Side-chain requirements of a minibinder for a Rieske 2Fe-2S domain

An acidic protein surface poses a chemical problem: its carboxylates are well solvated, and a partner must make up for the water it displaces from them. The target here, a Rieske 2Fe-2S domain-containing protein from Alphaproteobacteria, presents such a site, with glutamates scattered among aliphatic residues on strands and loops. The binder is a helical protein of 87 residues. All structures and effects described here come from computation, and none has been measured in an experiment.

Target sequence: MAVWIEACGTEDIGAEEVIRFDHDGRTFIIARDHENHFYCSDGLCTHEEIHLSGGLVVENTIECPKHSSIFNLSTGEVETPPACEDLRTYPTRTEKGRVFVEV

Starting binder sequence: GLLIEIYIYEILRVVAERPDRKALARRVLEKIKERYKDKDEERVAKRLYYAVTKYPTIEEKAEYLLKKRSEFTEEALRRVLELVREQ

Computed backbone of the complex, before any changes:
Amino acid sequence: MAVWIEACGTEDIGAEEVIRFDHDGRTFIIARDHENHFYCSDGLCTHEEIHLSGGLVVENTIECPKHSSIFNLSTGEVETPPACEDLRTYPTRTEKGRVFVEV
Amino acid sequence: GLLIEIYIYEILRVVAERPDRKALARRVLEKIKERYKDKDEERVAKRLYYAVTKYPTIEEKAEYLLKKRSEFTEEALRRVLELVREQ
């Protein structure tokens, strides 16, 4: 069952940065883009299950640290191989300086 | 200012038509993040990396970087120019 949970504070993630978020045995990333929008996706790259919290965020994309697959943070779509499966993304909202995700 | 635009074009003159431009821009970005840790330089290097990755022509790369010029300082651009010249 998907539920809204509080993941972090908005100030826990700088612009174009990413953090790891673990909840209930599952792992995710929370990322902030260049326009201060927040995103949540599965934490593991779909290519070789490398955790994307070590990745490079530029604008609204994230690059996997191992083989440089690039994903769109908003849609999860693969923009650059070698990954060929999109990331699953989750609804994300901010309220009063806190970031909530529906996972 | 005028020096910001001059430095953007000088950086692109060094980088934009090299076959290894993506790898070059990435090495510069990683060197800044690991060794110098200067946020202004990092911002320039991130935008350069994005420009060489996403845009095919020097004109499109320049248009993108010029649109981002308010994010840059003259000193950070000069420093990145030095770094790309070293590659």

At the outset, binder helix 2 meets target Leu56 and Glu63, helix 3 spans the site from Glu16 to Glu79, and helix 4 faces Glu59. Each round makes two mutations in the binder and compares the variant with the parent sequence, meaning the best design up to that point.

Round 1 introduces Lys39→Phe and Lys68→Arg. Lys39, in helix 3, only grazes target Glu17, while Lys68, in helix 4, forms a salt bridge with Glu59. The variant ranks far lower, and no reliable binding mode emerges. Arginine preserves the charge at 68, so losing a cation near Glu17 is a plausible cause, but the two effects cannot be separated.

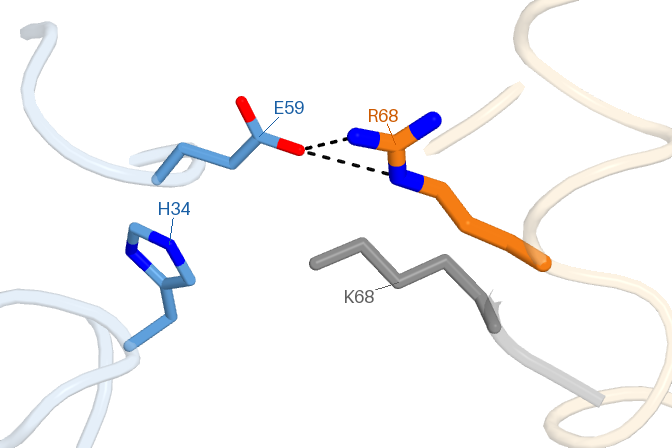
Lys68→Arg near target His34 and Glu59; in the close-ups, old side chains are gray, new ones orange and target residues blue. Only one of the repeated predictions is pictured each time, with dashes for its possible hydrogen bonds; some don't hold up in repeat predictions, and the text doesn't count them.

Round 2 alters helix 2 with Arg26→Val and Lys33→Tyr. Arg26 rests on target Leu56 and pairs with Glu63, whereas Lys33 just brushes Leu56. These mutations are predicted to impair binding severely, leaving the binder's placement uncertain. Valine has neither the reach nor the charge of arginine, which may account for much of the loss.

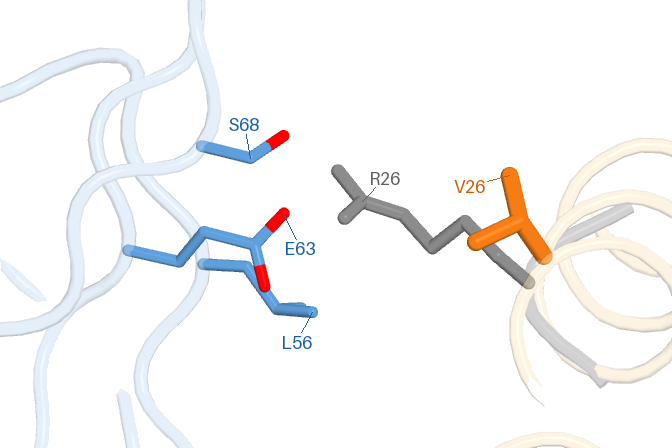
Arg26→Val superimposed on the parent pose, with target Leu56, Glu63 and Ser68.

Round 3 combines Lys46→Val and Arg47→Lys in helix 3. Lys46 donates hydrogen bonds to the target backbone at Glu16 and Val57, and Arg47 forms a salt bridge with Glu16. The ranking is essentially unchanged, and the parent is retained. The binder, however, adopts a different pose: Val46 lies loosely against target Ile70 and Thr80, while Lys47 pairs with Glu63 and bonds to the Ser68 backbone. The tie therefore does not show that the original arrangement tolerates these mutations.

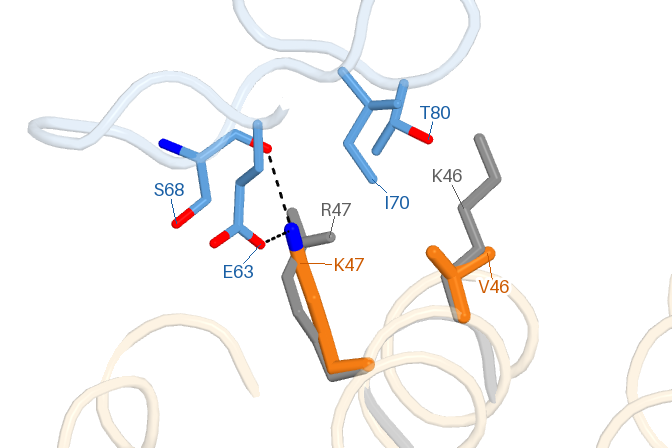
Arg47→Lys and Lys46→Val, with the old binder overlaid on the new pose beside target Glu63, Ser68, Ile70 and Thr80.

Round 4 pairs Lys46→Glu with Arg47→Lys, again replacing the backbone-binding lysine and the arginine that meets target Glu16. The modelled interface deteriorates sharply, and no pose can be trusted. This variant differs from the preceding one only at position 46, so glutamate is much less acceptable there than valine, probably because the acidic site repels it.

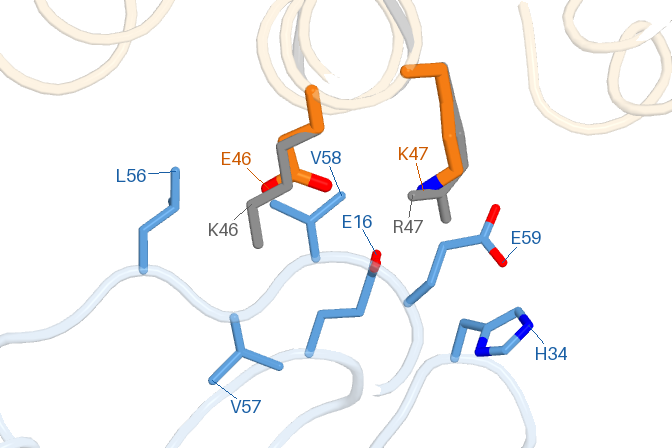
Lys46→Glu and Arg47→Lys superimposed on the parent pose, with target Glu16, His34, Leu56, Val57, Val58 and Glu59.

In round 5, Arg26→Leu and Lys68→Leu replace a residue touching target Leu56 and Glu63 and another paired with Glu59. The combination is expected to hurt greatly and yields no dependable complex. Leucine could in principle still cover Leu56, but it cannot sustain either salt bridge.

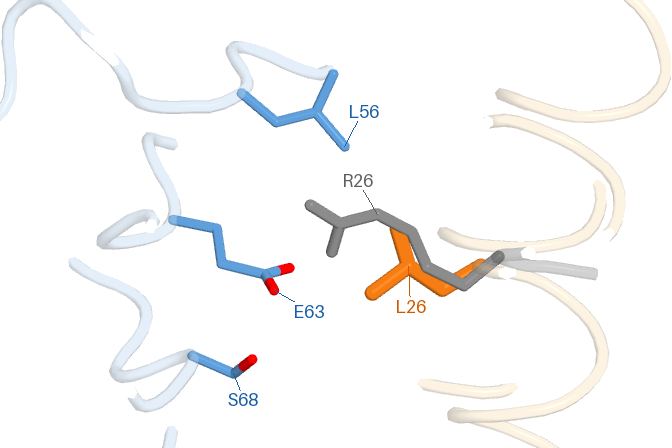
Arg26→Leu beside target Leu56, Glu63 and Ser68.

Round 6 applies Lys54→Glu in helix 3 and Tyr64→Lys in helix 4. Lys54 pairs with target Glu79, and Tyr64 both lies against Glu59 and hydrogen-bonds to it. The modelled interaction gets much weaker, with no well-defined docking. Likely causes are a carboxylate placed near Glu79 and the missing aromatic ring at Glu59, in unknown proportions.

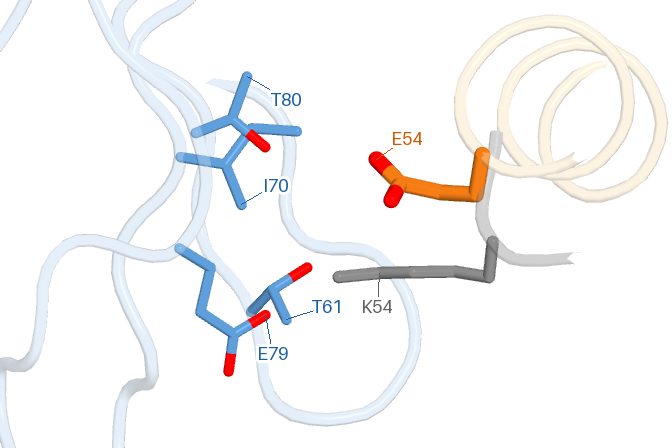
Lys54→Glu beside target Thr61, Ile70, Glu79 and Thr80.

Round 7 makes Lys22→Arg and Leu29→Ile, both in helix 2. Lys22 has no persistent target contact, and Leu29 sits against target Leu56. The modelled interface improves, and this variant becomes the parent sequence. Arg22 forms a salt bridge with Glu63 and a hydrogen bond to the Ser68 backbone, Ile29 still covers Leu56, and binder Lys39 gains a salt bridge with Glu17. The longer reach and extra donors of arginine offer a likely explanation, although isoleucine may also contribute.

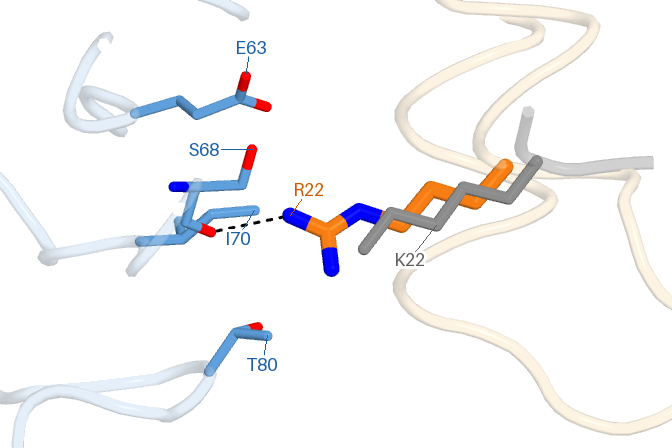
Lys22→Arg beside target Glu63, Ser68, Ile70 and Thr80.

Round 8 tests Arg22→His and Arg47→Lys. Arg22 engages target Glu63 and Ser68, and in this parent Arg47 pairs with both Glu16 and Glu59. The variant falls far lower in the ranking. Lys47 keeps those salt bridges, whereas His22 offers only a hydrogen bond to Glu63. The contacts point toward the shorter, largely neutral histidine, without excluding a cost from lysine.

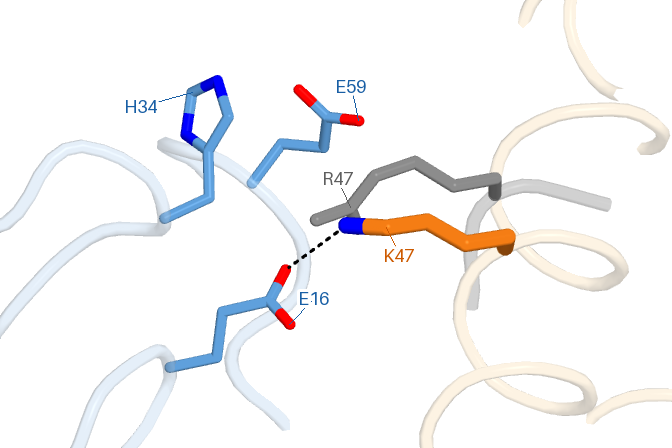
Arg47→Lys beside target Glu16, His34 and Glu59.

Round 9 joins Arg47→Lys with Tyr49→Phe in helix 3. Arg47 bridges target Glu16 and Glu59, while Tyr49 lies across Leu56, Val58 and Glu63 and hydrogen-bonds to Glu63. The pair is predicted to impair binding substantially. Lys47 retains its salt bridges and leans on Glu59, but Phe49 loses the hydrogen bond and the Val58 contact. Elsewhere, binder Lys46 gains contact with Leu56, while Arg22 parts from Glu63, Arg26 from Leu56, and Tyr50 no longer presses on Glu59. The tyrosine hydroxyl may thus help align its neighbors, though it is not tested alone.

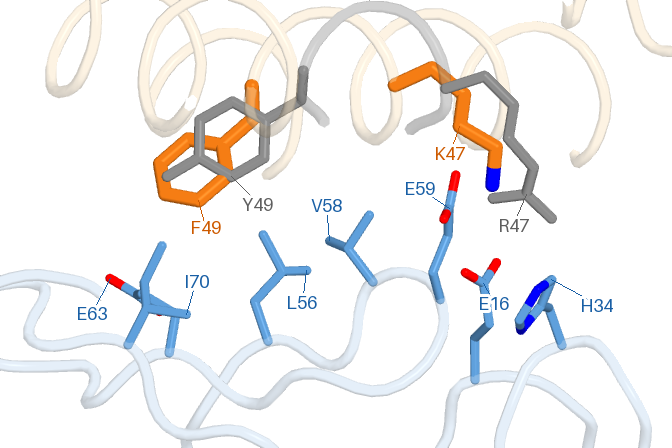
Tyr49→Phe and Arg47→Lys among target Glu16, His34, Leu56, Val58, Glu59, Glu63 and Ile70.

Round 10 introduces Lys46→Tyr and Arg47→Trp. Lys46 binds the target backbone at Glu16 and Val57 and now also touches Val58, while Arg47 pairs with Glu16 and Glu59. The modelled interaction becomes far weaker, and no credible pose remains. Bulky neutral rings presumably fit poorly where flexible cations meet carbonyls and carboxylates.

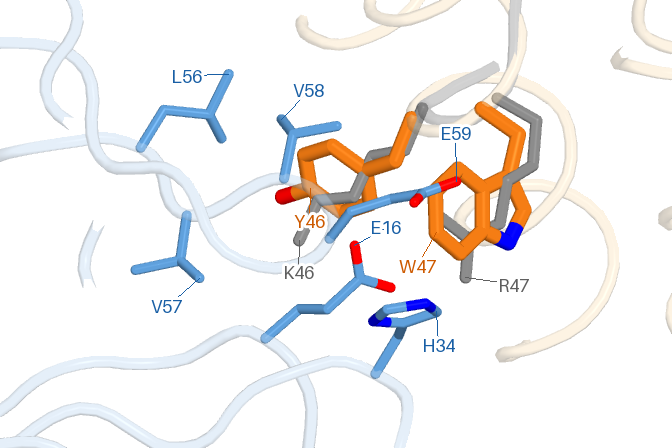
Lys46→Tyr and Arg47→Trp superimposed on the parent pose, with target Glu16, His34, Leu56, Val57, Val58 and Glu59.

In round 11, Ile29→Leu and Lys39→Arg change the residues that cover target Leu56 and pair with Glu17, respectively. This variant ranks lower. Leu29 still meets Leu56, but Arg39 finds no stable partner, and binder Lys46 loses its contact with Val58. Positive charge alone evidently does not secure the Glu17 bridge, which is also absent from the starting design and might depend on how residue 29 seats the helices.

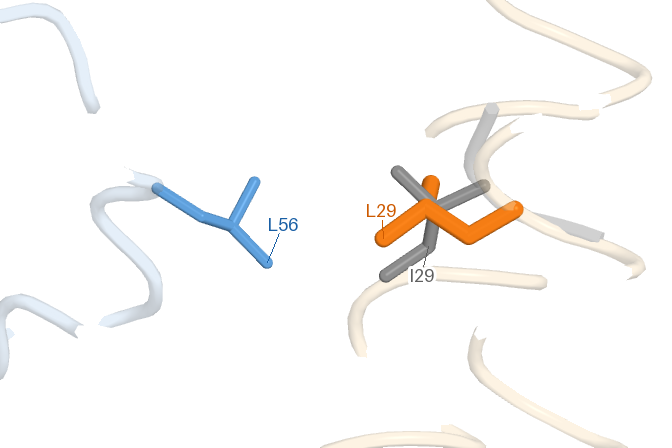
Ile29→Leu against target Leu56.

Round 12 makes Lys46→His and Tyr50→Gln in helix 3. Lys46 contacts target Glu16, Val57 and Val58, and Tyr50 covers Val58 and Glu59. The modelled interface deteriorates badly, and the binder's position is unresolved. Histidine probably cannot reproduce the lysine's backbone bonds, while glutamine supplies neither a broad ring nor a charge.

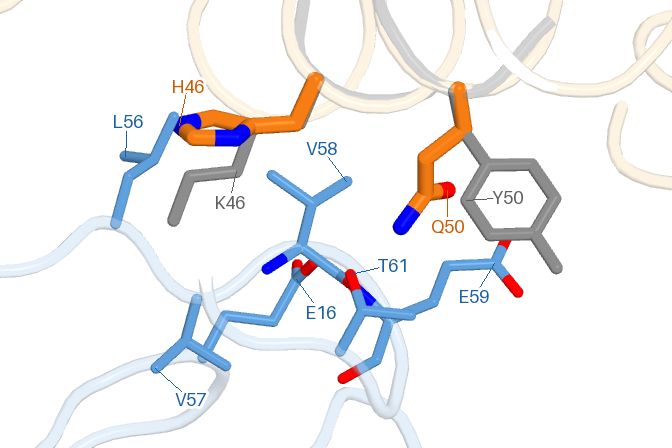
Lys46→His and Tyr50→Gln superimposed on the parent pose, with target Glu16, Leu56, Val57, Val58, Glu59 and Thr61.

Round 13 applies Arg22→Ile and Ile29→Ala, at the helix 2 contacts with target Glu63 and Ser68 and with Leu56, respectively. These changes are expected to hurt considerably, and no convincing complex is obtained. Isoleucine cannot make the polar contacts of Arg22, and alanine is probably too small to cover Leu56.

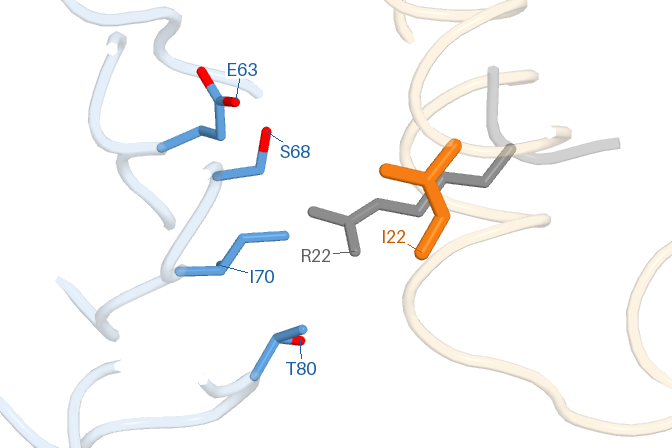
Arg22→Ile beside target Glu63, Ser68, Ile70 and Thr80.

Round 14 combines Tyr50→Arg and Lys54→His. Tyr50 lies over target Val58 and Glu59, and Lys54 forms a salt bridge with Glu79. The modelled interaction gets stronger, and both mutations pass into the parent sequence. Arg50 lies along Glu59 and pairs with its carboxylate, while His54 touches Ile70 and hydrogen-bonds to Glu79. Binder Glu71 also comes near Glu59, a like-charge approach that the gains apparently outweigh. Arginine may suit position 50 because it combines a large packing surface with a complementary charge.

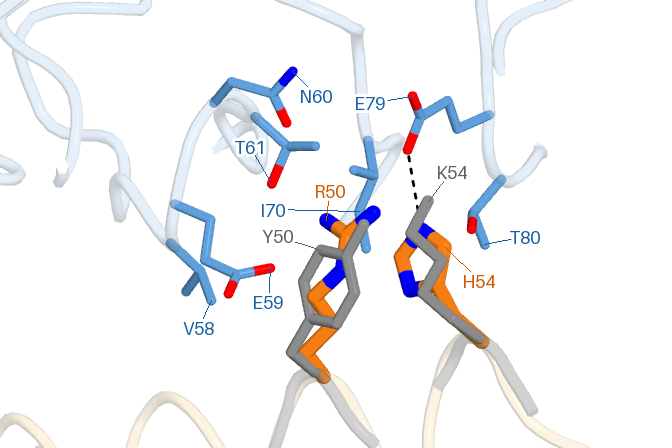
Tyr50→Arg and Lys54→His among target Val58, Glu59, Asn60, Thr61, Ile70, Glu79 and Thr80.

Round 15 tests Glu42→Ala in helix 3 and Lys68→Gly in helix 4. Glu42 has no consistent target contact, and Lys68 pairs with target Glu59. The mutations are predicted to impair binding. Neither new residue engages the target. Binder Arg50 gains contact with Val58 and a hydrogen bond to Thr61, but Arg47 releases Glu59 and His54 loses its bond to Glu79. A thinner network around Glu59 is the likely cost, perhaps compounded by glycine's poor helix propensity.

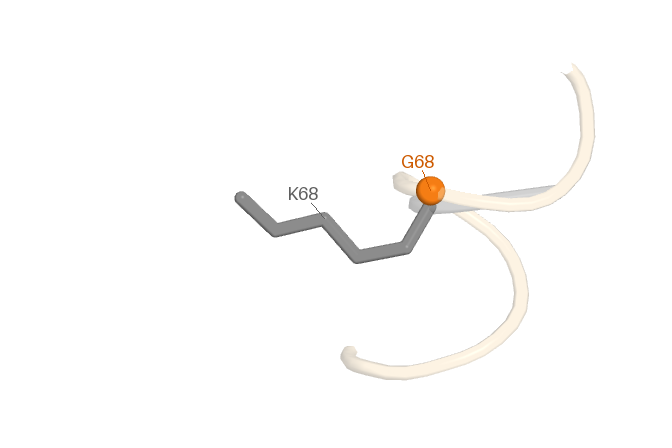
Lys68→Gly, with the old binder overlaid on the new pose and no target residue near enough to be drawn.

Round 16 introduces Val28→Ile in helix 2 and His54→Lys in helix 3. Val28 makes no lasting target contact, while His54 touches target Ile70 and bonds to Glu79. The variant ranks higher and becomes the parent sequence. Neither Ile28 nor Lys54 holds a steady contact, so direct interactions do not explain the gain. Binder Arg50, however, trades its packing on Glu59 for packing on Val58 and adds a salt bridge with Glu79. That rearrangement may be responsible, as may better packing within the binder.

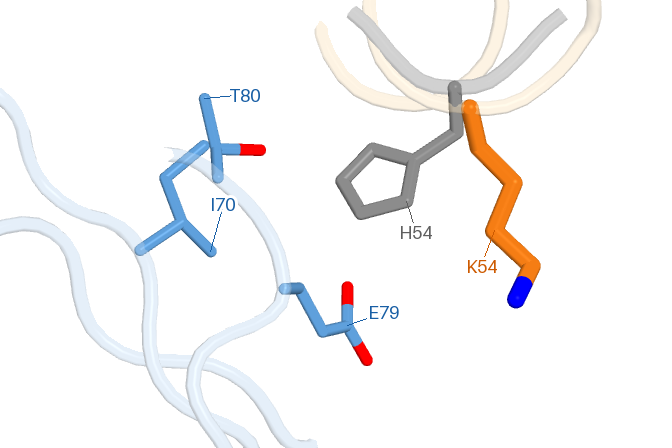
His54→Lys near target Ile70, Glu79 and Thr80.

Round 17 makes Ile29→Ser and Arg47→Lys. Ile29 covers target Leu56, and Arg47 pairs with Glu16 and Glu59 while resting on the latter. The modelled interface deteriorates steeply, with no trustworthy pose. Small, polar serine is probably a poor partner for Leu56, and the lysine may add to the loss.

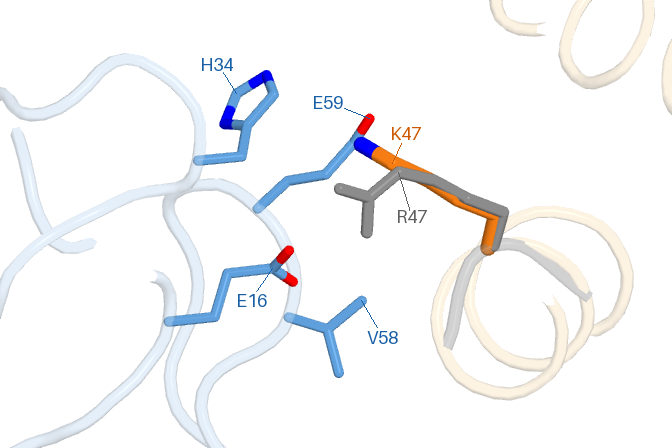
Arg47→Lys superimposed on the parent pose, with target Glu16, His34, Val58 and Glu59.

Round 18 applies Arg26→Leu and Tyr49→Leu. Both original residues lie against target Leu56 and engage Glu63, through a salt bridge and a hydrogen bond, respectively. The variant ranks far lower and cannot be placed with confidence. Leucines preserve nonpolar character but offer Glu63 nothing, suggesting that this patch needs polar partners as well as hydrophobic cover.

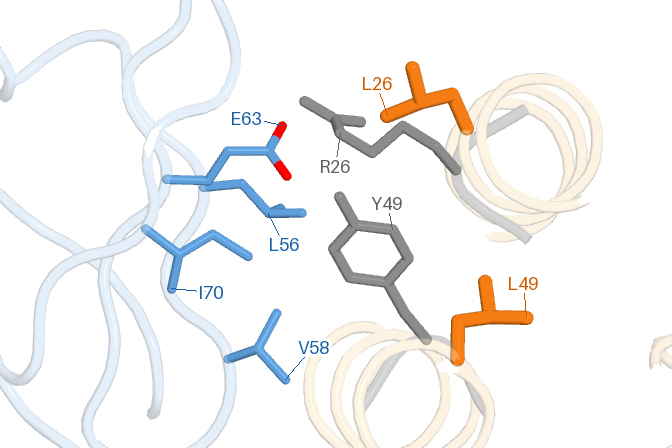
Tyr49→Leu and Arg26→Leu superimposed on the parent pose, with target Leu56, Val58, Glu63 and Ile70.

The best design is therefore the product of round 16, which ranks far higher than the start and has a confidently predicted interface. It carries Lys22→Arg, Val28→Ile, Leu29→Ile and Tyr50→Arg, with position 54 restored to lysine.

Final binder sequence: GLLIEIYIYEILRVVAERPDRRALARRIIEKIKERYKDKDEERVAKRLYRAVTKYPTIEEKAEYLLKKRSEFTEEALRRVLELVREQ

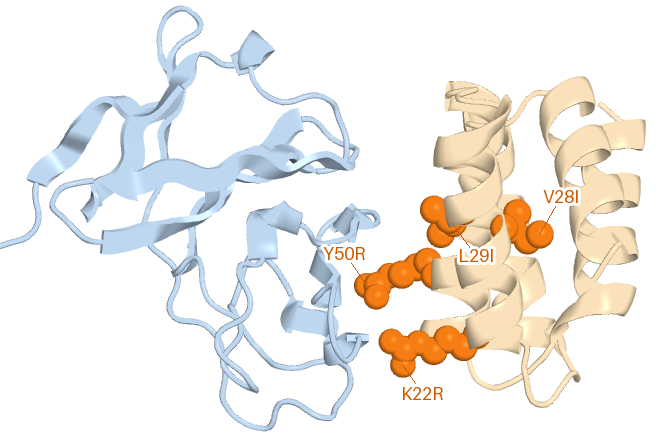
The final complex, with the target pale blue, the binder pale orange and the side chains that differ from the start shown as orange spheres.

Taken together, the predictions favor long cationic side chains around a compact hydrophobic contact, although paired mutations leave most individual contributions uncertain. Target Leu56 and Glu63 are best served by a bulky aliphatic residue at binder position 29, by Arg26 and Tyr49, which combine packing with polar bonds, and by Arg22, which reaches Glu63 and the Ser68 backbone. Along helix 3, the favored residues are Lys39 for target Glu17, Lys46 for the Glu16 and Val57 backbone, Arg47 for Glu16 and Glu59, and Arg50 for Val58, Glu59 and Glu79. Binder Tyr64 and Lys68 complete the enclosure of Glu59. The predictions argue against acids at binder positions 46 and 54, small residues at 29, and purely nonpolar replacements for the groups that meet the target's glutamates. Even lysine and arginine should not be assumed interchangeable, since the models appear to reward reach and geometry as well as charge.